The target is a YCII-related domain-containing protein.

Target sequence: MKFLMLVFSDPARSSDEEPPVPIEQWVEEAYGSGKATDGDRLRPSAEARTIRRRDGEVRVTDGPATPAHVEIAGFDILECADMEEAIALAGRHPMATAGIIELRPAWPLDL

Starting binder sequence: MLKLTKKDRKLIEKLIKKYKLKFVSSEKEKNYILYEFKNDDITIRVKFFKNKNVAIFFYDYKNYEYGYYIRNPKGKRFRFTYSYFFKPKKR

The two are predicted to dock like this:
């Protein structure tokens, strides 16, 4: 199953809690095994552009489509057997400890 | 047998030139080859995985930023996943 893993910084969180694994070990487990296949760091939401087409006209506004209290910092694409495996892998990511991680299962067309 | 491709060596050359890096070490493991480079402000560690993924770990001790970039086997662009708030352990 494919999952979008959204990584959020949480400016309200201040904690000395150590993640269960360091980032290099997480990347080795995820990308070295193929359970993660792609990812990137995202620029701040202030640099986002929201695009609509209304009455045949493209309208562009600054910022994200949905204002939020937390900042999207990056994403990864996971290939796991199920949601349970995806949660276990994401839960060990250092940003699960330092910030917030959201998993969104993809809905592929199976032919 | 793990071995760097021509593309992998070109990546290393680009990183060294861009960031004015000095070589620290290289290490061959079962599932990856690791190269480490640094200057006064940053450390870069590059893992070339057996499955042809490449991870570039970027430790910016001056700005307190960690991140990694992924190059998958088909991609030409580097990707960078995150940074987080607290002070990194220096290398």
């Amino acid at each position: 199953m494919k999952f979008l893993m959204l990584v959020f910084s949480d400016p309200a969180r201040s904690s000395d809690e150590e993640p269960p694994v360091p980032i290099e070990q997480w990347v080795e487990e995820a990308y070295g095994s193929g359970k993660a296949t792609d990812g990137d760091r995202l620029r701040p939401s202030a640099e986002a552009r929201t695009i609509r087409r209304r009455d045949g006209e493209v309208r562009v506004t600054d910022g994200p489509a949905t204002p939020a209290h937390v900042e999207i910092a990056g994403f990864d694409i996971l290939e796991c057997a199920d949601m349970e495996e995806a949660i276990a892998l994401a839960g060990r990511h250092p940003m699960a400890t330092a910030g917030i991680i959201e998993l969104r299962p993809a809905w592929p067309l199976d032919l | 047998m793990l071995k760097l491709t021509k593309k992998d060596r070109k990546l290393i050359e680009k990183l060294i030139k861009k960031y004015k890096l000095k070589f620290v070490s290289s290490e061959k493991e079962k599932n990856y080859i690791l190269y480490e480079f640094k200057n006064d402000d940053i450390t870069i560690r590059v893992k070339f995985f057996k499955n042809k993924n490449v991870a570039i770990f970027f430790y910016d001790y001056k700005n307190y930023e960690y991140g990694y970039y992924i190059r998958n086997p088909k991609g030409k662009r580097f990707r960078f996943t995150y940074s987080y708030f607290f002070k990194p352990k220096k290398r």

Every structure and every change in binding described here comes from a computer's prediction, and none has been observed in an experiment.

## Binder position 51

We begin with N51L. The binder's N51 sits in a loop, hydrogen bonding to the backbone of the target's Y31 and G32. If the binder is given this mutation, it is predicted to bind worse, so the starting design remains our reference, the best design so far. The variant cannot be placed on the target with confidence. Leucine is close to asparagine in size but lacks its amide, which probably leaves that backbone without a partner.

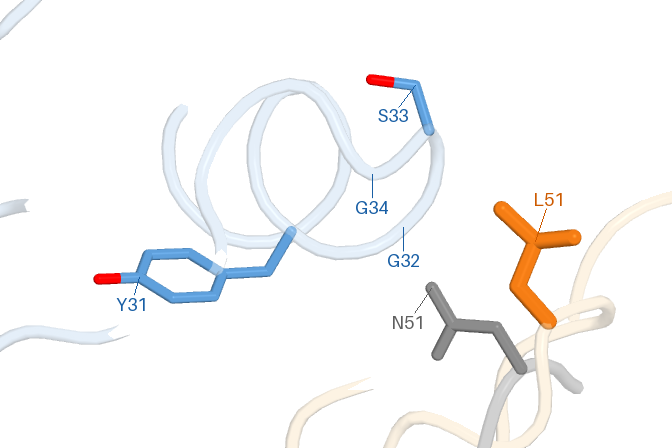
N51L near the target's Y31 and G32, with the old side chain gray, the new one orange and target residues blue. The close-ups each come from a single predicted structure, whose polar contacts are dashed; only those that persist from model to model count as bonds in the text.

## Binder position 49

Next is F49L, in the binder's third strand, where phenylalanine rests against the target's V27, E28 and G32. The predicted effect on binding is about nil, and we keep the reference. Leucine retains only E28, but the binder's K47, N51 and Y66 pick up packing on the target's E24, G32 and I23, respectively. Small adjustments nearby seem to compensate for the smaller hydrophobic side chain.

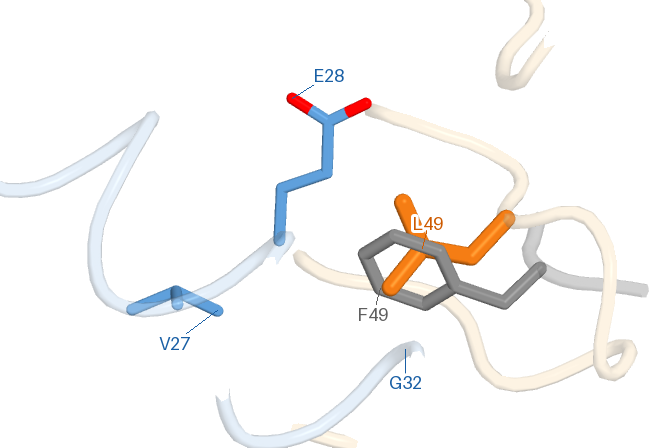
F49L with the target's V27, E28 and G32.

## Binder positions 80 and 82

Now take F80K and Y82F together. These loop residues only graze the target, F80 at D40 and Y82 at R41. For this variant, predicted affinity stays roughly level, and neither mutation is kept. K80 makes a backbone-to-backbone hydrogen bond with the target's R41, but also brings its positive charge near that arginine, while F82 packs against the target's H93. Gains and costs may cancel, though we cannot separate the two mutations.

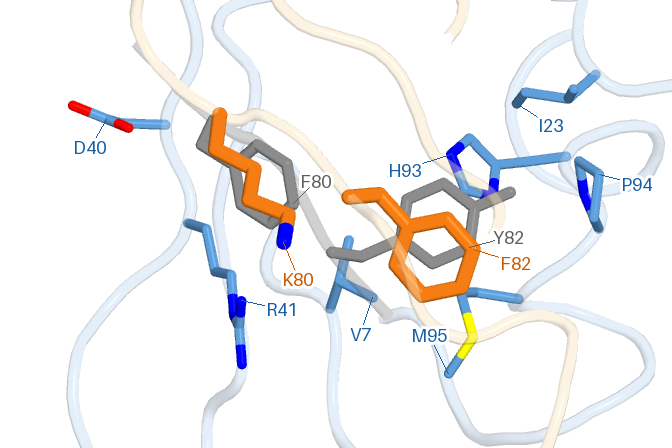
F80K and Y82F among target residues including D40, R41 and H93.

## Binder position 70

In the fifth strand, I70 leans on the target's Y31, and the mutation is I70L. Carrying it, the binder is expected to attach less firmly, so isoleucine stays. No reliable bound arrangement emerges. The two residues are isomers, which suggests that shape matters: isoleucine branches closer to the backbone, and that may suit both the strand and the fit against the tyrosine.

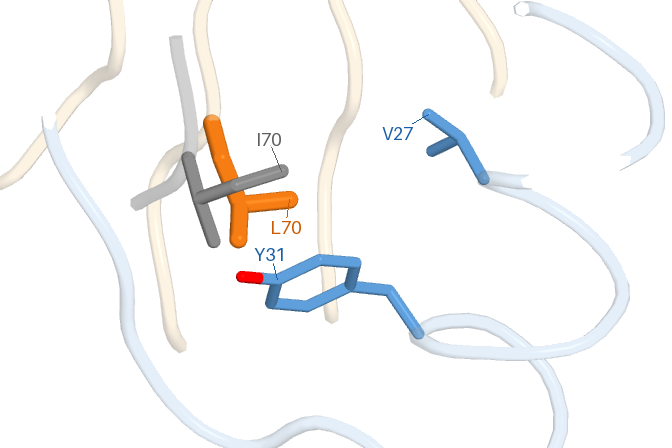
I70L beside the target's V27 and Y31.

## Binder position 81

With T81Y we replace a loop threonine that brushes the target's G39, D40 and R41. Predicted binding stays about where it was, and the reference is unchanged. The tyrosine merely skims R41, so its ring apparently finds little to hold. The binder's Y68 also loses a hydrogen bond to the target's D76, a hint that this bond is dispensable.

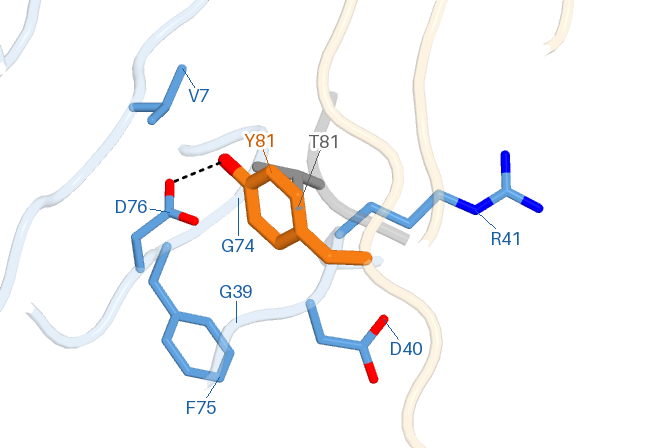
T81Y with target residues including G39, D40 and R41.

## Binder position 49 again

We return to the phenylalanine lying across the target's V27, E28 and G32, this time with F49R. Given arginine here, the binder is expected to bind worse, and we set the variant aside. You might imagine a salt bridge to E28, but the model finds no convincing complex. Since leucine is tolerated, the likely requirement is a nonpolar side chain over this patch of helix.

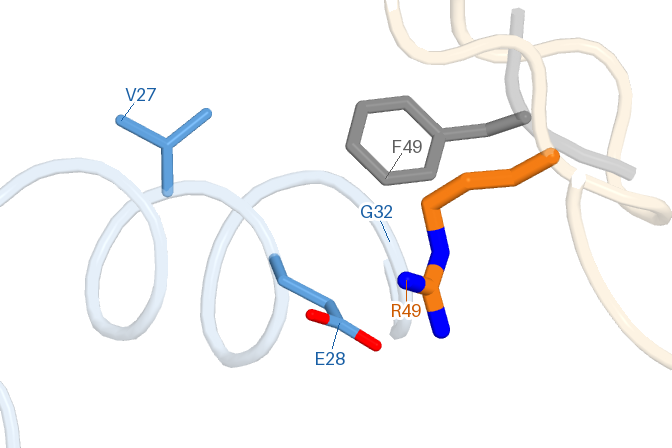
F49R, overlaid on the earlier design's pose, with the target's V27, E28 and G32.

## Binder position 57

Consider F57K, in the fourth strand, where the ring packs against the target's E24 and V27. The computed effect is strongly unfavorable, so F57 stays. Where this variant would sit is uncertain. Lysine could in principle pair with the glutamate, but a thin, flexible chain is probably a poor substitute for a broad ring against the helix.

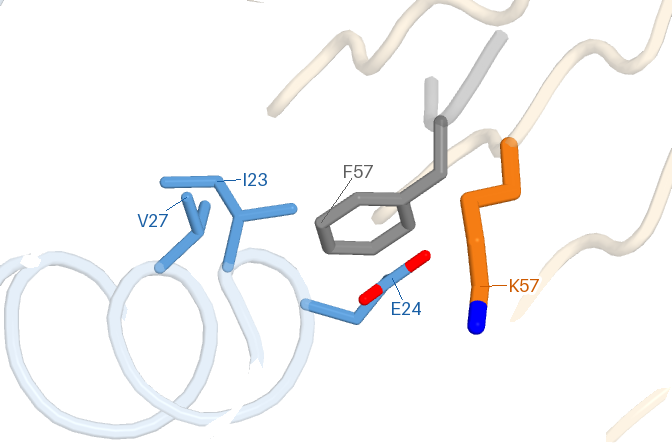
F57K facing the target's I23, E24 and V27.

## Binder position 45

Next comes R45M. This third-strand arginine lies against the target's E24 and forms a salt bridge with it. For the methionine variant, modelled affinity falls, and we keep arginine. There is no trustworthy complex to inspect. Methionine can imitate arginine's long stem but not its charged tip, so the lost salt bridge is the likely cost.

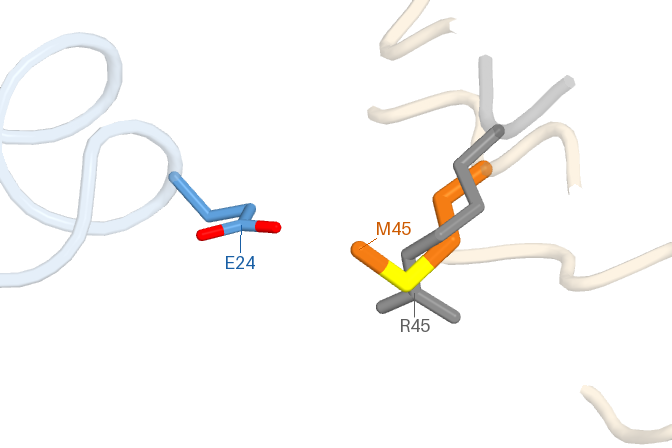
R45M next to the target's E24.

## Binder positions 14 and 69

Here we pair K14D, in the first helix, with Y69E, in the fifth strand. Neither original residue has a steady contact with the target. Carrying both, the binder is predicted to attach much more firmly, and this variant becomes the reference.

The new residues have no steady target contact either. The binder shifts its position on the target, and its Y68 loses the hydrogen bond to the target's D76. These contacts do not explain the gain. Adding acidic residues to a lysine-rich binder might alter its own structure, but that is speculation, and we cannot credit either mutation alone.

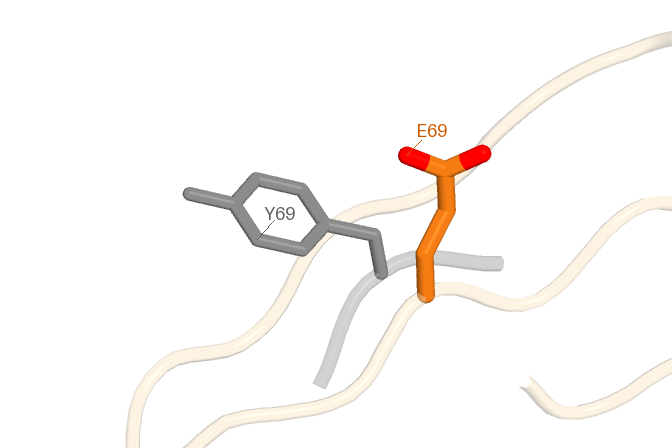
Y69E, with no target residue close enough to be drawn.

## Binder position 57 again

On this new reference we try F57M, replacing the ring that covers the target's E24 and V27. Predicted binding drops sharply, and phenylalanine is retained. As with lysine, the model cannot settle on a placement. Methionine is hydrophobic and uncharged, so lysine's charge is unlikely to be the whole story. Both results point toward a need for a flat, rigid ring.

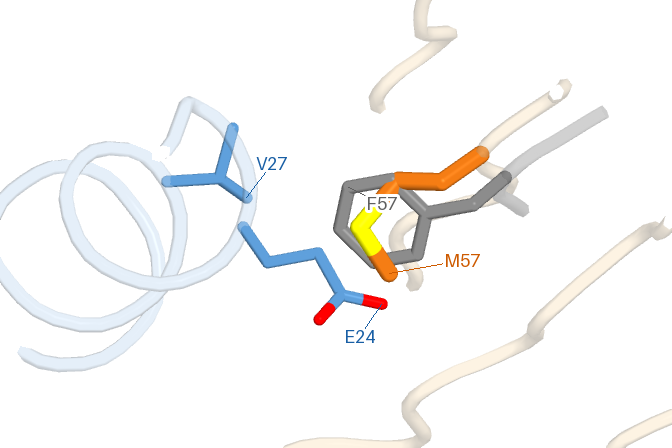
F57M with the target's E24 and V27.

## Binder position 78

In the sixth strand, F78 now packs on the target's D38 and G39, and the mutation is F78P. With proline here, the binder is predicted to bind far worse, so the reference stands. No dependable bound structure results. Proline removes the aromatic surface and also the backbone NH that a strand uses for pairing, and either loss could be responsible.

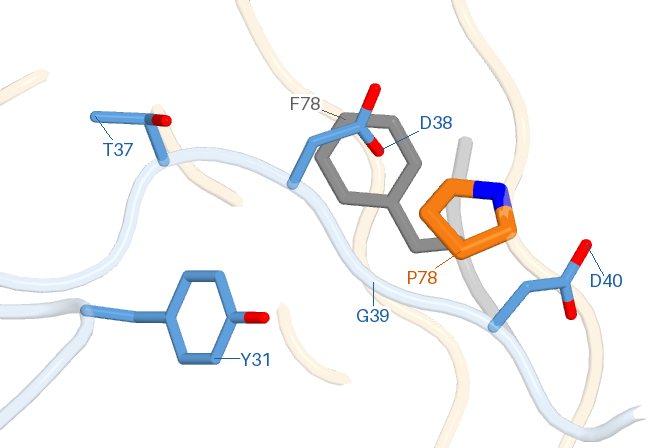
F78P near the target's Y31 and T37 through D40.

## Binder position 80

Two residues along, we make the same substitution, F80P. In the current reference, this loop phenylalanine contacts the target's G39, D40 and D76. The predicted effect is favorable, and the variant takes over as the reference. P80 nestles against the target's Y31 and G39, and the binder's T81 gains packing on the target's V7. Loops accommodate proline more readily than strands do, and here it may hold the backbone in a shape that fits.

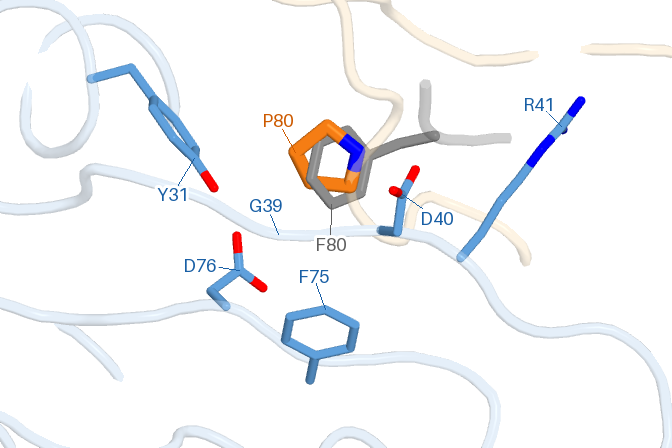
F80P among target residues including Y31, G39, D40 and D76.

## Binder positions 32 and 70

Now we combine Y32K and I70V. The binder's Y32, in the second strand, rests on the target's E28, and I70 rests on the target's Y31. For this variant, computed affinity falls steeply, and both mutations are dropped. Yet K32 keeps its packing and adds a salt bridge to E28, and V70 still reaches Y31. What disappears is the contact between the binder's F49 and the target's V27. Looser packing may outweigh the new charge pair, though we cannot assign the loss to either mutation.

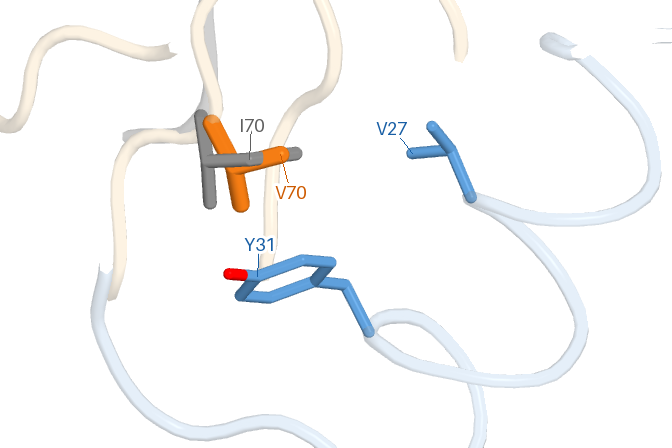
I70V beside the target's V27 and Y31.

## Binder position 80 again

P80H replaces the proline lying against the target's Y31 and G39. Carrying histidine, the binder is expected to hold much less firmly, so proline stays. H80 packs on the target's D40 and hydrogen bonds to D76 and the backbone of F75. The binder's T81 trades its packing on V7 for a hydrogen bond to the target's R41. These polar contacts apparently cannot repay the loss of proline's fit and rigidity.

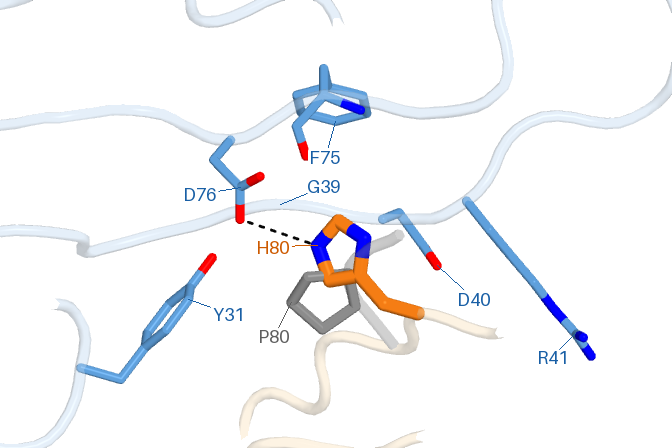
P80H with target residues including Y31, D40, F75 and D76.

## Binder positions 70 and 80

What about I70L and P80H together? Both original residues touch the target's Y31, and P80 also touches G39. Modelled binding drops a long way, and the reference holds. The binder shifts, with L70 still on Y31 but H80 only skimming the target's G39, D40 and R41. The binder's K47 gains a salt bridge to the target's E28, while F78 comes off Y31 and G39, and R79 loses its backbone hydrogen bond to D40. Each mutation is already predicted to be unfavorable alone, and together they seem to loosen this loop.

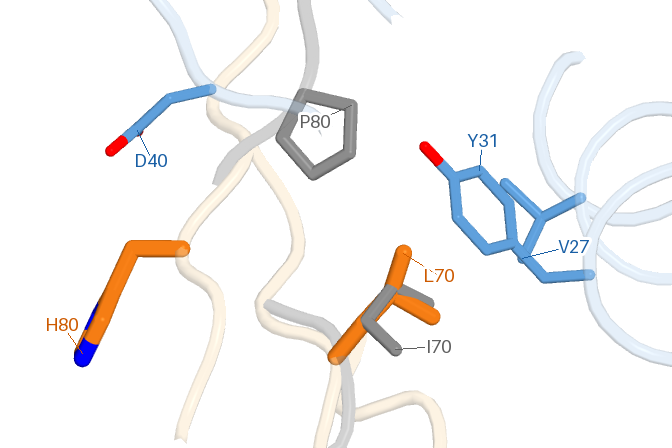
I70L and P80H with the target's V27, Y31 and D40, the old binder overlaid on the new pose.

## Binder position 78 again

By now F78 covers the target's Y31 as well as D38 and G39, and we try F78L. If the binder is given leucine here, it is expected to bind far worse, so the ring stays. L78 reaches only D38, and the neighboring R79 loses its backbone hydrogen bond to the target's D40. Leucine keeps the NH that proline lacks, so the missing aromatic surface is a plausible cause in both variants.

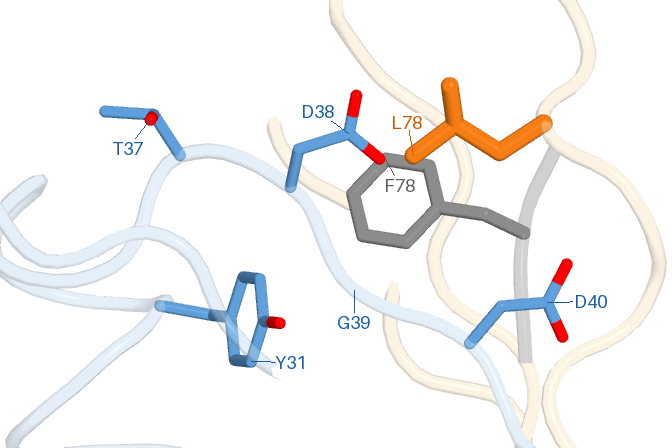
F78L with target residues including Y31, D38, G39 and D40.

## Binder positions 68 and 84

Next are Y68F and Y84L. Y68, in the fifth strand, packs on the target's I23 and V27, while the loop residue Y84 just grazes M95. Their predicted joint effect is strongly unfavorable, and neither is carried forward. F68 keeps its partners and adds the target's Y31, while L84 has no lasting contact. The binder's F78, T81 and Y82 gain packing on the target's D40, R41 and M95, respectively, but T81 leaves V7. That rearrangement may be costly, though the contacts give no clear explanation and neither mutation is tested alone.

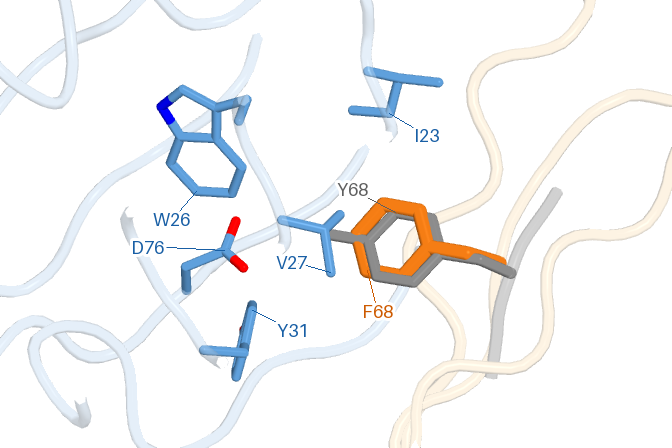
Y68F with target residues including I23, V27 and Y31.

## Binder position 79

Now consider R79N. This loop arginine uses its backbone to hydrogen bond with the target's D40 and the backbone of R41, while its positive charge sits near that same arginine. For this variant, predicted affinity rises, making it the new reference. N79 preserves those backbone bonds without the charge, so relief of repulsion is the likely benefit.

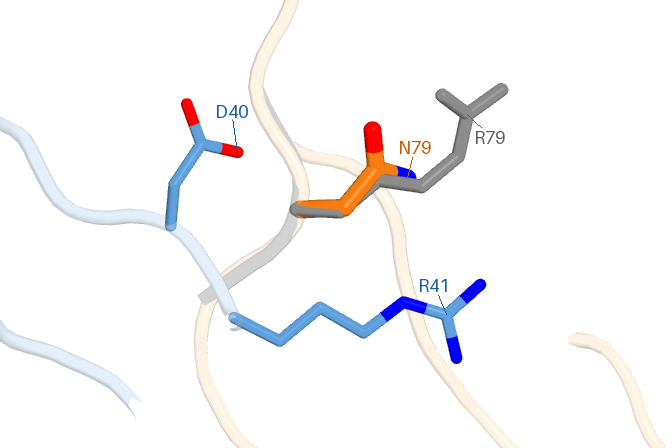
R79N beside the target's D40 and R41.

## What this target wants

The best design overall carries K14D, Y69E, F80P and R79N. It is predicted to bind far better than the starting design, with a confidently modelled interface.

Final binder sequence: MLKLTKKDRKLIEDLIKKYKLKFVSSEKEKNYILYEFKNDDITIRVKFFKNKNVAIFFYDYKNYEYGYEIRNPKGKRFNPTYSYFFKPKKR

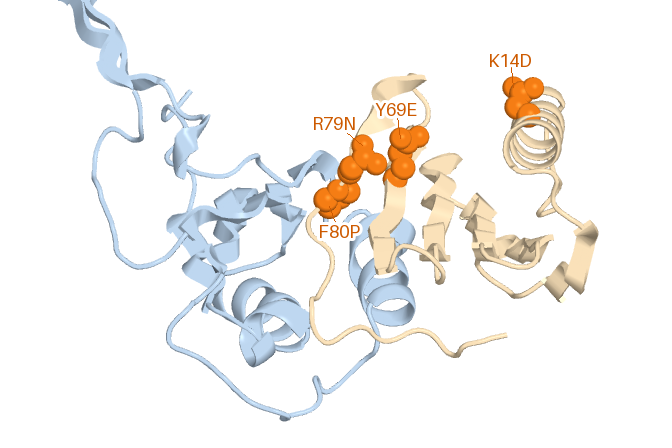
The final complex, target pale blue and binder pale orange, with side chains that differ from the start shown as orange spheres.

Along the target's helix from I23 to G32, the predictions favor well-fitted hydrophobic side chains on the binder: an aromatic ring at 57, isoleucine at 70, and phenylalanine or leucine at 49. Around them, they favor a positive charge at 45 for the target's E24 and an amide at 51 for the backbone of Y31 and G32. The binder's Y32 and Y68 also pack here and are best left in place, although each was changed only as part of a pair.

Around the target's Y31 and its strand from D38 to R41, the predictions favor an aromatic ring at binder position 78, a neutral residue such as asparagine at 79, and proline at 80. The acidic pair at 14 and 69 is favored too, for reasons the contacts leave open.

The predictions argue against putting positive charge beside the target's R41, replacing the rings at 57 and 78 with nonaromatic side chains, and giving up close packing for an extra salt bridge or hydrogen bond.